Mutations in a minibinder against a Thiothrix universal stress protein

The binder, an 85-residue miniprotein, covered a surface of the Thiothrix universal stress protein made up of a long N-terminal loop, a helix bearing two phenylalanines, and a hydrophobic strand near the C-terminus. All structures and binding effects described here were predicted by computation, and none was measured.

Target sequence: MTNNYDYGRPENWDDPLVMPEIPDTLERILVAVDGSYQSERAIAQAAFLAQFTQAEVIVVVAYNPITKLRRRGLLPNEEIVEAMRLDAHELASEATALLAAKKVNVRAIAARGDPAEAIVTLAEDEKVSLIIMGHRGLGNMKRFLLGSVTERVLQTSSIPVLIQP

Starting binder sequence: MSLLLPAAIDPKTGRLPLPGPIPLAKVTDPEEVRREMEKAASESFAIRNFSPEERKKLYLALIIEPSGKITRIVDLESELPEELR

Structure prediction before any mutation:
């Protein structure tokens, strides 16, 4: 049986599903931020849950200089990488300020590398209870089509993921 | 007061999110909450071709208390705290 996970049953449907491990307590929430409207909604969701539970929030902004310059085998120069790092840091600082204004215990990390890998690795390293991400919305017709980063996080994370529409 | 949180439970299929957290005190009819979760799931491009019974395996609900304690709920009608039914 062919696995058609977009439109049909998983390849091993008759096997028991492997469920994410649900933590006993909501202690740390990781929210992935990319400046989109959907990431702004994800920040608001993280703020609400953290205000309710007193959980710490970790804001992650990933940036990947290599993907923009690899079309001819070029590596990014240090000025481009530094500019991307500063942009990520500023976005993280803005998200942190919004959460801190709501009295949320928050810190931020600008992470260089593949976004999905960085999100999952940081969530595991920081012992995160819940990952919050936006889904990629491109209008009503595409509102249920997941972004590639979100899809990869869902496929690789053992930590529960809340997707904010 | 506690929250009821629908969550994605199967990362292999890329499930779309269900409605966000609901104050548990506003849950007066667990079957209406279940119907709303099924409506959201049936509108998902990724899972709308599954039967309603198959879709039940693919999502869950959590109760989150102010302490941060999390309780997983498989059957909303029988597993909600009695003080809320």
């Amino acid at each position: 049986m062919t696995n058609n996970y977009d439109y049909g049953r998983p390849e091993n449907w008759d096997d028991p599903l492997v469920m994410p491990e649900i933590p006993d307590t909501l202690e740390r929430i990781l929210v992935a931020v990319d400046g989109s409207y959907q990431s702004e909604r994800a920040i608001a969701q993280a703020a609400f849950l953290a205000q309710f539970t007193q959980a710490e929030v970790i804001v992650v902004v990933a940036y990947n200089p290599i993907t923009k310059l690899r079309r001819r085998g070029l590596l990014p120069n240090e000025e481009i990488v530094e500019a991307m790092r500063l942009d990520a840091h500023e976005l993280a600082s803005e998200a942190t300020a919004l959460l801190a204004a709501k009295k949320v215990n928050v810190r931020a990390i600008a992470a260089r590398g593949d976004p999905a890998e960085a999100i999952v690795t940081l969530a595991e390293d920081e012992k995160v209870s819940l990952i919050i991400m936006g889904h990629r919305g491109l209008g009503n017709m595409k509102r249920f089509l997941l972004g590639s980063v979100t899809e990869r996080v869902l496929q690789t994370s053992s930590i529960p993921v809340l997707i904010q529409p | 007061m506690s929250l009821l949180l629908p969550a994605a439970i199967d990362p292999k299929t890329g499930r779309l999110p269900l409605p966000g957290p609901i104050p548990l005190a506003k849950v007066t009819d667990p079957e209406e909450v279940r119907r709303e979760m099924e409506k959201a799931a049936s509108e998902s491009f990724a899972i709308r071709n599954f039967s309603p019974e198959e879709r039940k395996k693919l999502y869950l609900a959590l109760i989150i208390e102010p302490s941060g304690k999390i309780t997983r709920i498989v059957d909303l009608e029988s597993e909600l705290p009695e003080e809320l039914r």

Each design was made from, and compared with, the best sequence so far, called the parent sequence. Mutated positions always belong to the binder.

1. The first design changed P to A at position 17, E to Y at position 43 and P to R at position 66. Strand residue P17 had rested on target I163, helical E43 had grazed target R143 and F144, and loop residue P66 had lain against target F52. The set was predicted to stabilize the complex and was carried forward. Y43 packed against target H135, L146 and I163, A17 made only light contacts, and R66 stayed on F52. Aromatic cover of a largely hydrophobic patch may have helped, although the tyrosine was not tested alone.

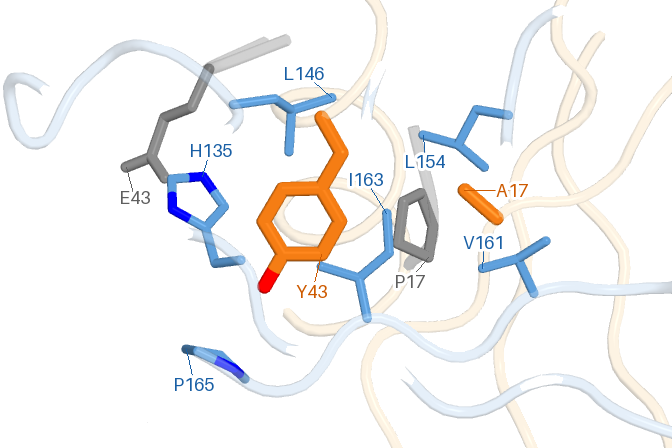
E to Y at position 43 and P to A at position 17 near target H135, L146 and I163, with the old binder overlaid on the new pose (old side chains gray, new ones orange, target residues blue). In every panel, a dashed line is a polar contact in that particular model; a bond that most other predictions lack is treated as absent in the text.

2. R to Y at position 48 replaced a helical arginine that had brushed target F144. This mutation was predicted to destabilize the complex. The tyrosine settled against target Y7, while binder Y43 gained target P165 and binder L60 lost target M19. These exchanges did not clearly explain the result.

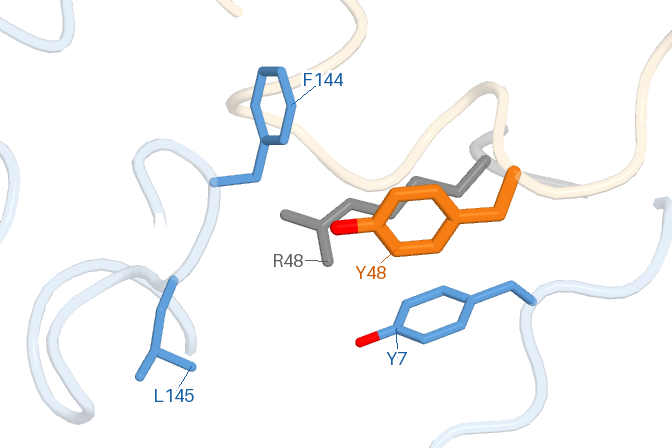
R to Y at position 48, with target Y7, F144 and L145.

3. This design combined L to V at position 18, N to L at position 49 and E to Y at position 65. Strand residue L18 had packed against target P160, V161 and L162, with backbone hydrogen bonds to V161 and I163. N49 had skimmed target D6 to G8, and E65 target F52 and T53. Strong destabilization was predicted, and no reliable binding arrangement emerged. Shortening L18 may have undermined the pairing of binder and target strands, but that mutation was not isolated.

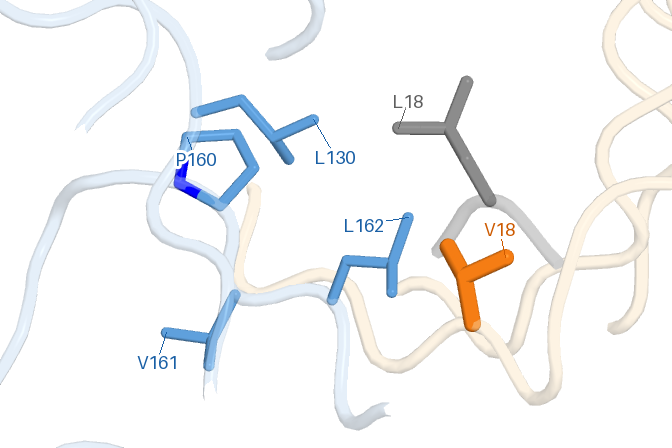
L to V at position 18, with target L130, P160, V161 and L162.

4. Three loop residues changed: S to F at position 2, P to F at position 11 and G to L at position 20. They had lightly touched target F52, P10 and L162, respectively. The predicted complex was less stable than with the parent sequence. F11 nevertheless reached target P10, W13 and L17, and L20 met target Q45. Losing proline and glycine, which often shape loops, may have outweighed the added packing.

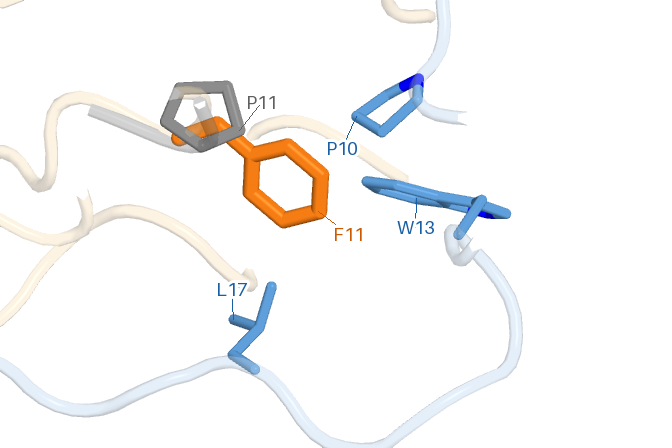
P to F at position 11, with target P10, W13 and L17.

5. The mutations were R to H at position 15, K to R at position 39 and E to Y at position 54. Strand residue R15 had lain along target T156 to S158, hydrogen bonding to the backbone of Q155 and S157. In the helices, K39 had lacked a steady partner, while E54 had touched target W13 and formed a salt bridge with target R9. Together they were predicted to stabilize the complex, and all entered the parent sequence. H15 retained the packing and bonded to the backbone of target L154 and S157, R39 grazed target P165, and Y54 kept W13 without the salt bridge. The compact histidine possibly suited this backbone better than a flexible arginine.

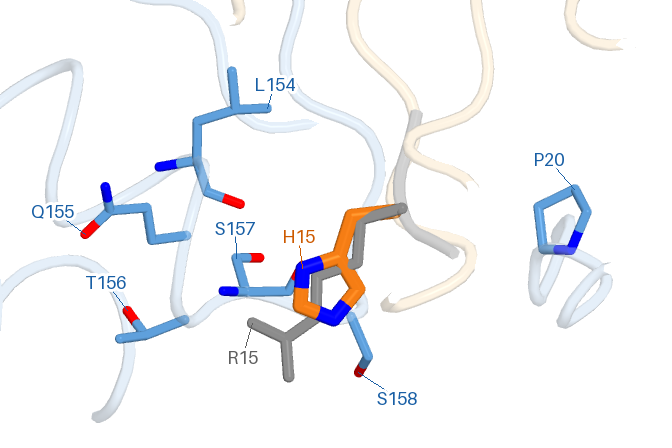
R to H at position 15, with target P20 and L154 to S158.

6. P to V at position 19 altered a loop residue in light contact with target L162, I163 and P165. It was predicted to stabilize the complex greatly and was retained. Valine itself only brushed L162 and I163. Binder L5 gained target L162, while binder A17 and N49 lost packing against target L154 and Y7, respectively. The contacts hardly explained so large an effect, but removing the proline ring may have relaxed the backbone beside the paired strand.

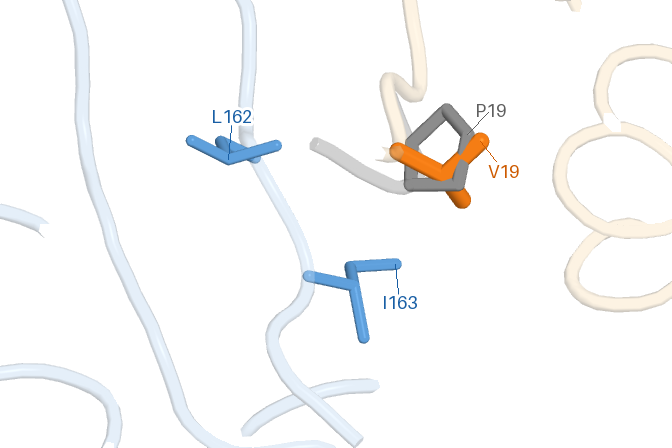
P to V at position 19, with target L162 and I163.

7. G to I at position 14 added a side chain where a strand glycine had skimmed target V18, M19 and P20. The prediction was severe destabilization, with no dependable placement of the binder. There was probably too little room for a branched side chain.

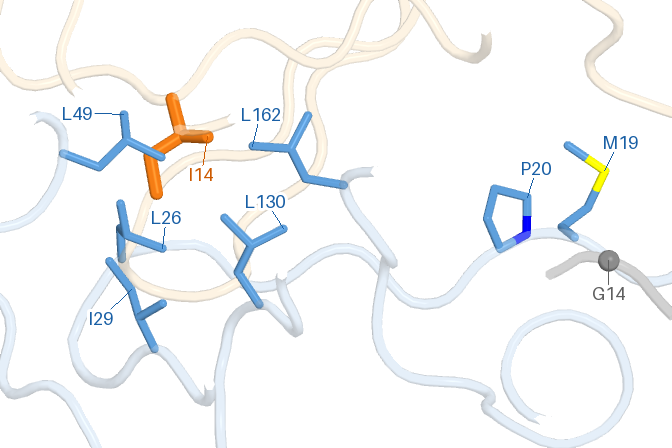
G to I at position 14, overlaid on the earlier pose, with target M19, P20 and L26 among the residues drawn.

8. Two reversions, Y to E at position 54 and R to P at position 66, accompanied L to I at position 76. Y54 had rested on target P10 and W13 and R66 on target F52, whereas loop residue L76 had no steady partner. Predicted stability was essentially unchanged, so the parent sequence stood. E54 recovered its salt bridge with target R9, and P66 still covered F52. This suggested that the gains in designs 1 and 5 owed more to their other mutations.

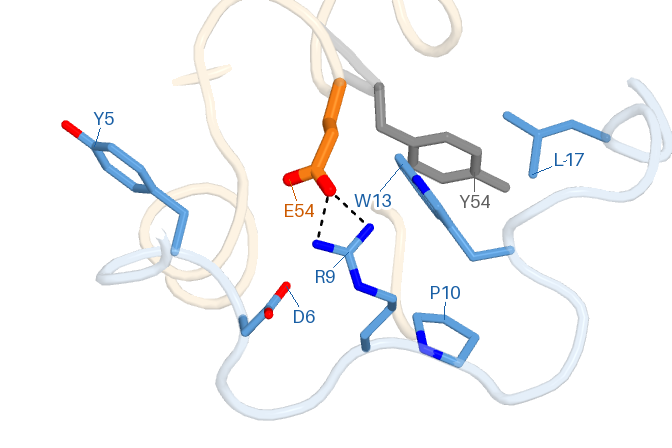
Y to E at position 54, with target R9, P10 and W13.

9. The strands received G to L at position 14, L to V at position 16 and G to Y at position 68. G14 had lain close to target V18 to P20. L16 had packed against target P20, I22 and P160 with a backbone hydrogen bond to V161, and G68 had bonded to the backbone of target L26. The combination was predicted to destabilize the complex sharply, and the binder could not be placed with confidence. Crowding at position 14, as suspected in design 7, may have been sufficient.

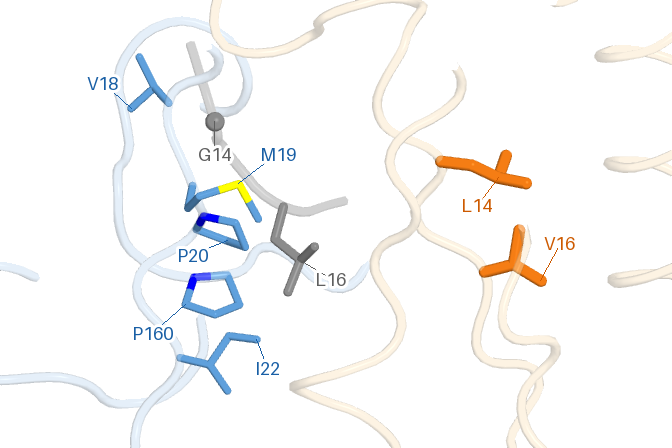
L to V at position 16 and G to L at position 14, overlaid on the earlier pose, with target M19, P20, I22 and P160.

10. L to F at position 18 enlarged the strand residue lying against target P160, V161 and L162. A large loss of stability was predicted. Phenylalanine kept those partners and the backbone hydrogen bonds, but binder L16 lost target P160. The rigid ring may have fitted this site poorly and disturbed its neighbor.

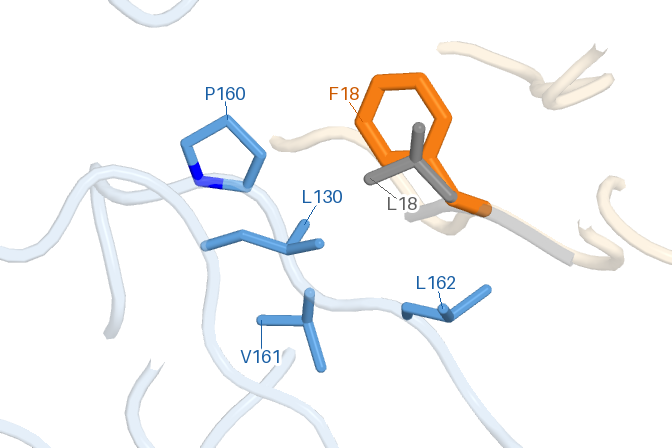
L to F at position 18, with target L130, P160, V161 and L162.

11. Three strand side chains were shortened: L to A at position 3, H to A at position 15 and I to V at position 70. L3 had covered target F48 and F52, H15 had bonded to the backbone of target L154, Q155 and S157, and I70 had lain along target P23 to L26. The mutations were predicted to destabilize the complex. A3 scarcely reached the phenylalanines, A15 touched L154 without the hydrogen bonds, and V70 lost P23. Any of these losses could have contributed.

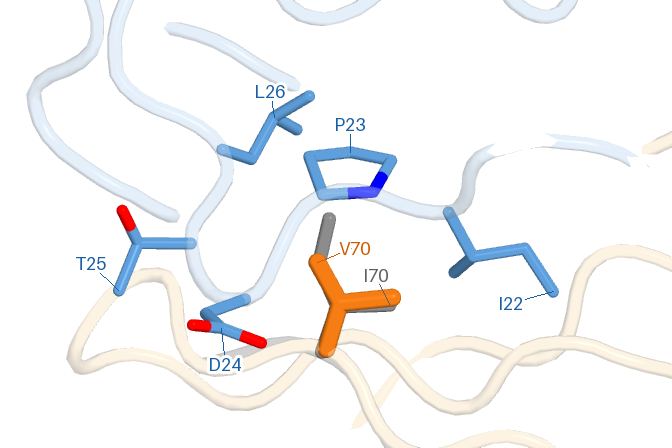
I to V at position 70, with target I22 to L26.

12. E to Q at position 65 removed the charge from a strand residue at the edge of target F52 and T53. The complex was predicted to be about as stable as before, and the mutation was not kept. Glutamine made the same light contacts, suggesting that the charge mattered little. Binder Y54 also lost its packing against target P10 and W13.

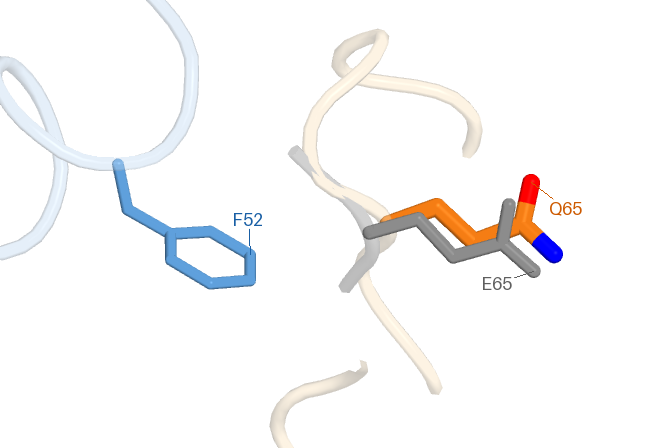
E to Q at position 65, with target F52.

13. N to L at position 49, now alone, replaced a helical residue that had grazed target Y7, G8 and R9. Predicted stability held level, and the parent sequence remained. Leucine only skimmed target Y7, G8 and P10. Although the parent differed, this pointed to position 18 or 65 as the likelier source of the loss in design 3.

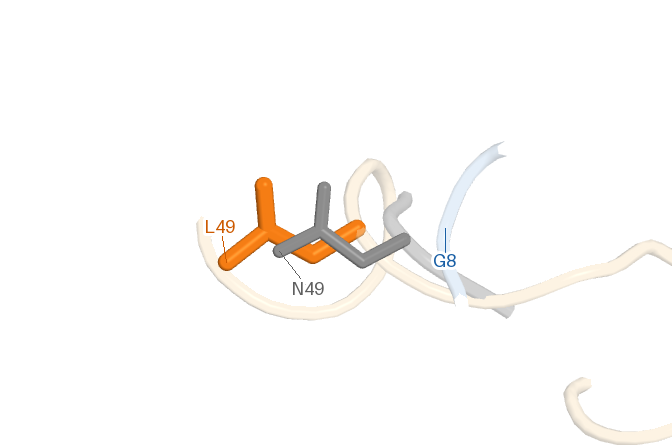
N to L at position 49, with target G8.

14. This design carried P to Y at position 21, R to E at position 66 and K to R at position 69. In the loops, P21 had packed against target Q45 and F48 and R66 against target F52, while strand residue K69 had brushed target D24 and T25. Destabilization was predicted. Each new residue kept the same partners, but binder L5 and L18 lost packing against target L162 and V161, respectively. The bulkier tyrosine may have shifted these strands, though its role was not isolated.

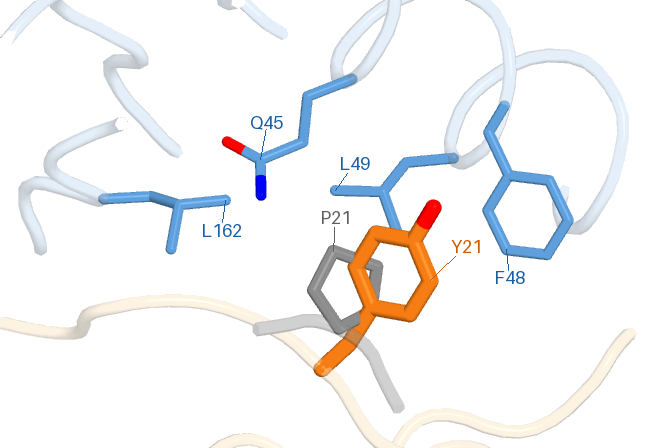
P to Y at position 21, with target Q45, F48, L49 and L162.

15. S to Y at position 51 came with E to Q at position 53 and K to P at position 69. Loop residue S51 had grazed target G8, helical E53 had lacked a steady contact, and K69 had lightly touched target D24 and T25. These mutations were predicted to destabilize the complex. Y51 spread over target D6, Y7, R9 and P10, and P69 met target T25, but binder G68 lost its backbone hydrogen bond to target L26 and binder R72 left target I22. Proline fits strands poorly and may have distorted this one.

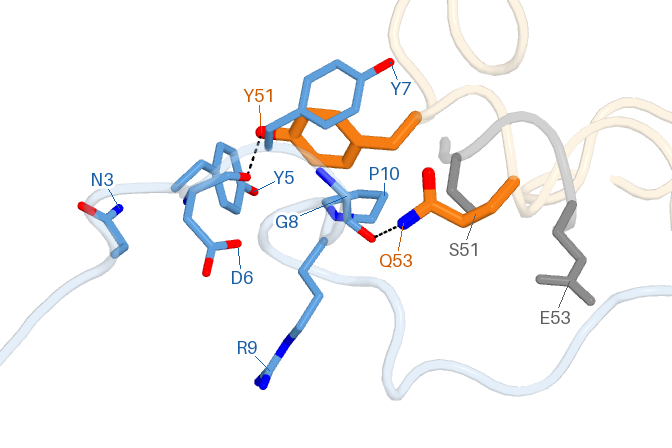
S to Y at position 51 and E to Q at position 53, with target Y5 to P10.

16. V to Y at position 19 was combined with P to Y at position 21 and E to L at position 65. V19 had brushed target L162 and I163, P21 had rested on target Q45 and F48, and E65 had skimmed target F52 and T53. The set was predicted to destabilize the complex heavily and gave no trustworthy bound structure. Two large rings in one loop may have crowded the interface, but the individual effects were unresolved.

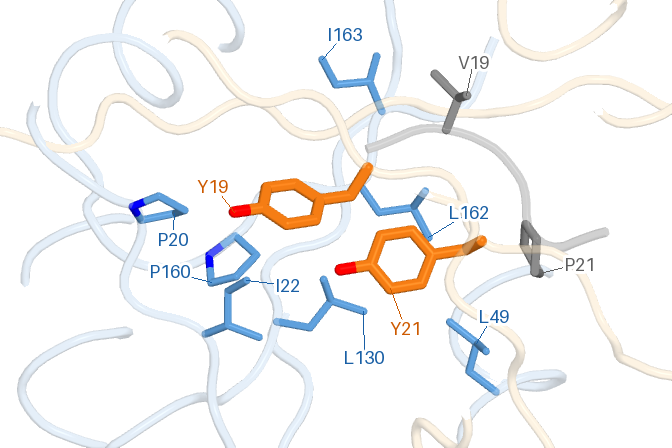
P to Y at position 21 and V to Y at position 19, overlaid on the earlier pose, with target L49, L162 and I163 among the residues drawn.

Design 6 was the best overall, carrying binder H15, A17, V19, R39, Y43, Y54 and R66. Its interface was modelled with confidence, and its complex was predicted to be far more stable than the starting one.

Final binder sequence: MSLLLPAAIDPKTGHLALVGPIPLAKVTDPEEVRREMERAASYSFAIRNFSPEYRKKLYLALIIERSGKITRIVDLESELPEELR

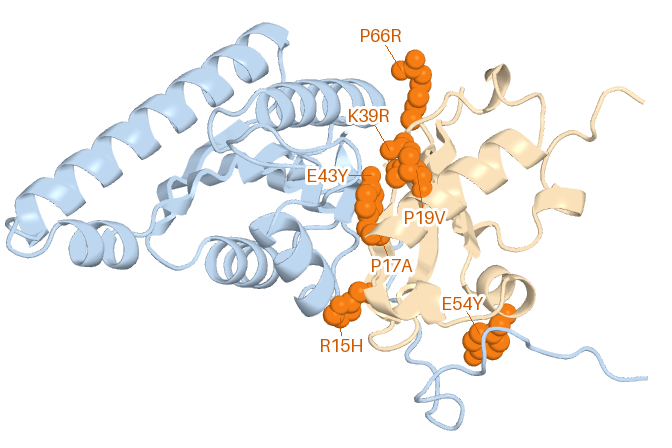
The whole final complex, with the target pale blue, the binder pale orange and side chains that differ from the start as orange spheres.

The predictions favored a binder that paired its backbone with the target in two places: binder L16 and L18 with target V161 and I163, and binder G68 and I70 with target L26 and D24. Single mutations gave the clearest preferences, for glycine over isoleucine at position 14, leucine over phenylalanine at 18 and valine over proline at 19. Combined mutations gave weaker support for a hydrogen-bonding histidine at 15, a tyrosine at 43 against target H135, L146 and I163, and full-sized aliphatic side chains at 3 and 70, against target F48 and F52 and the N-terminal loop, respectively. Binder positions 49, 54 and 66 appeared more tolerant. The predictions disfavored bulk at 14, a ring at 18, tyrosine at 48 and, less certainly, tyrosine at 19 or 21 and proline at 69. Extra aromatic contacts with the target's N-terminal loop were not enough to raise predicted stability.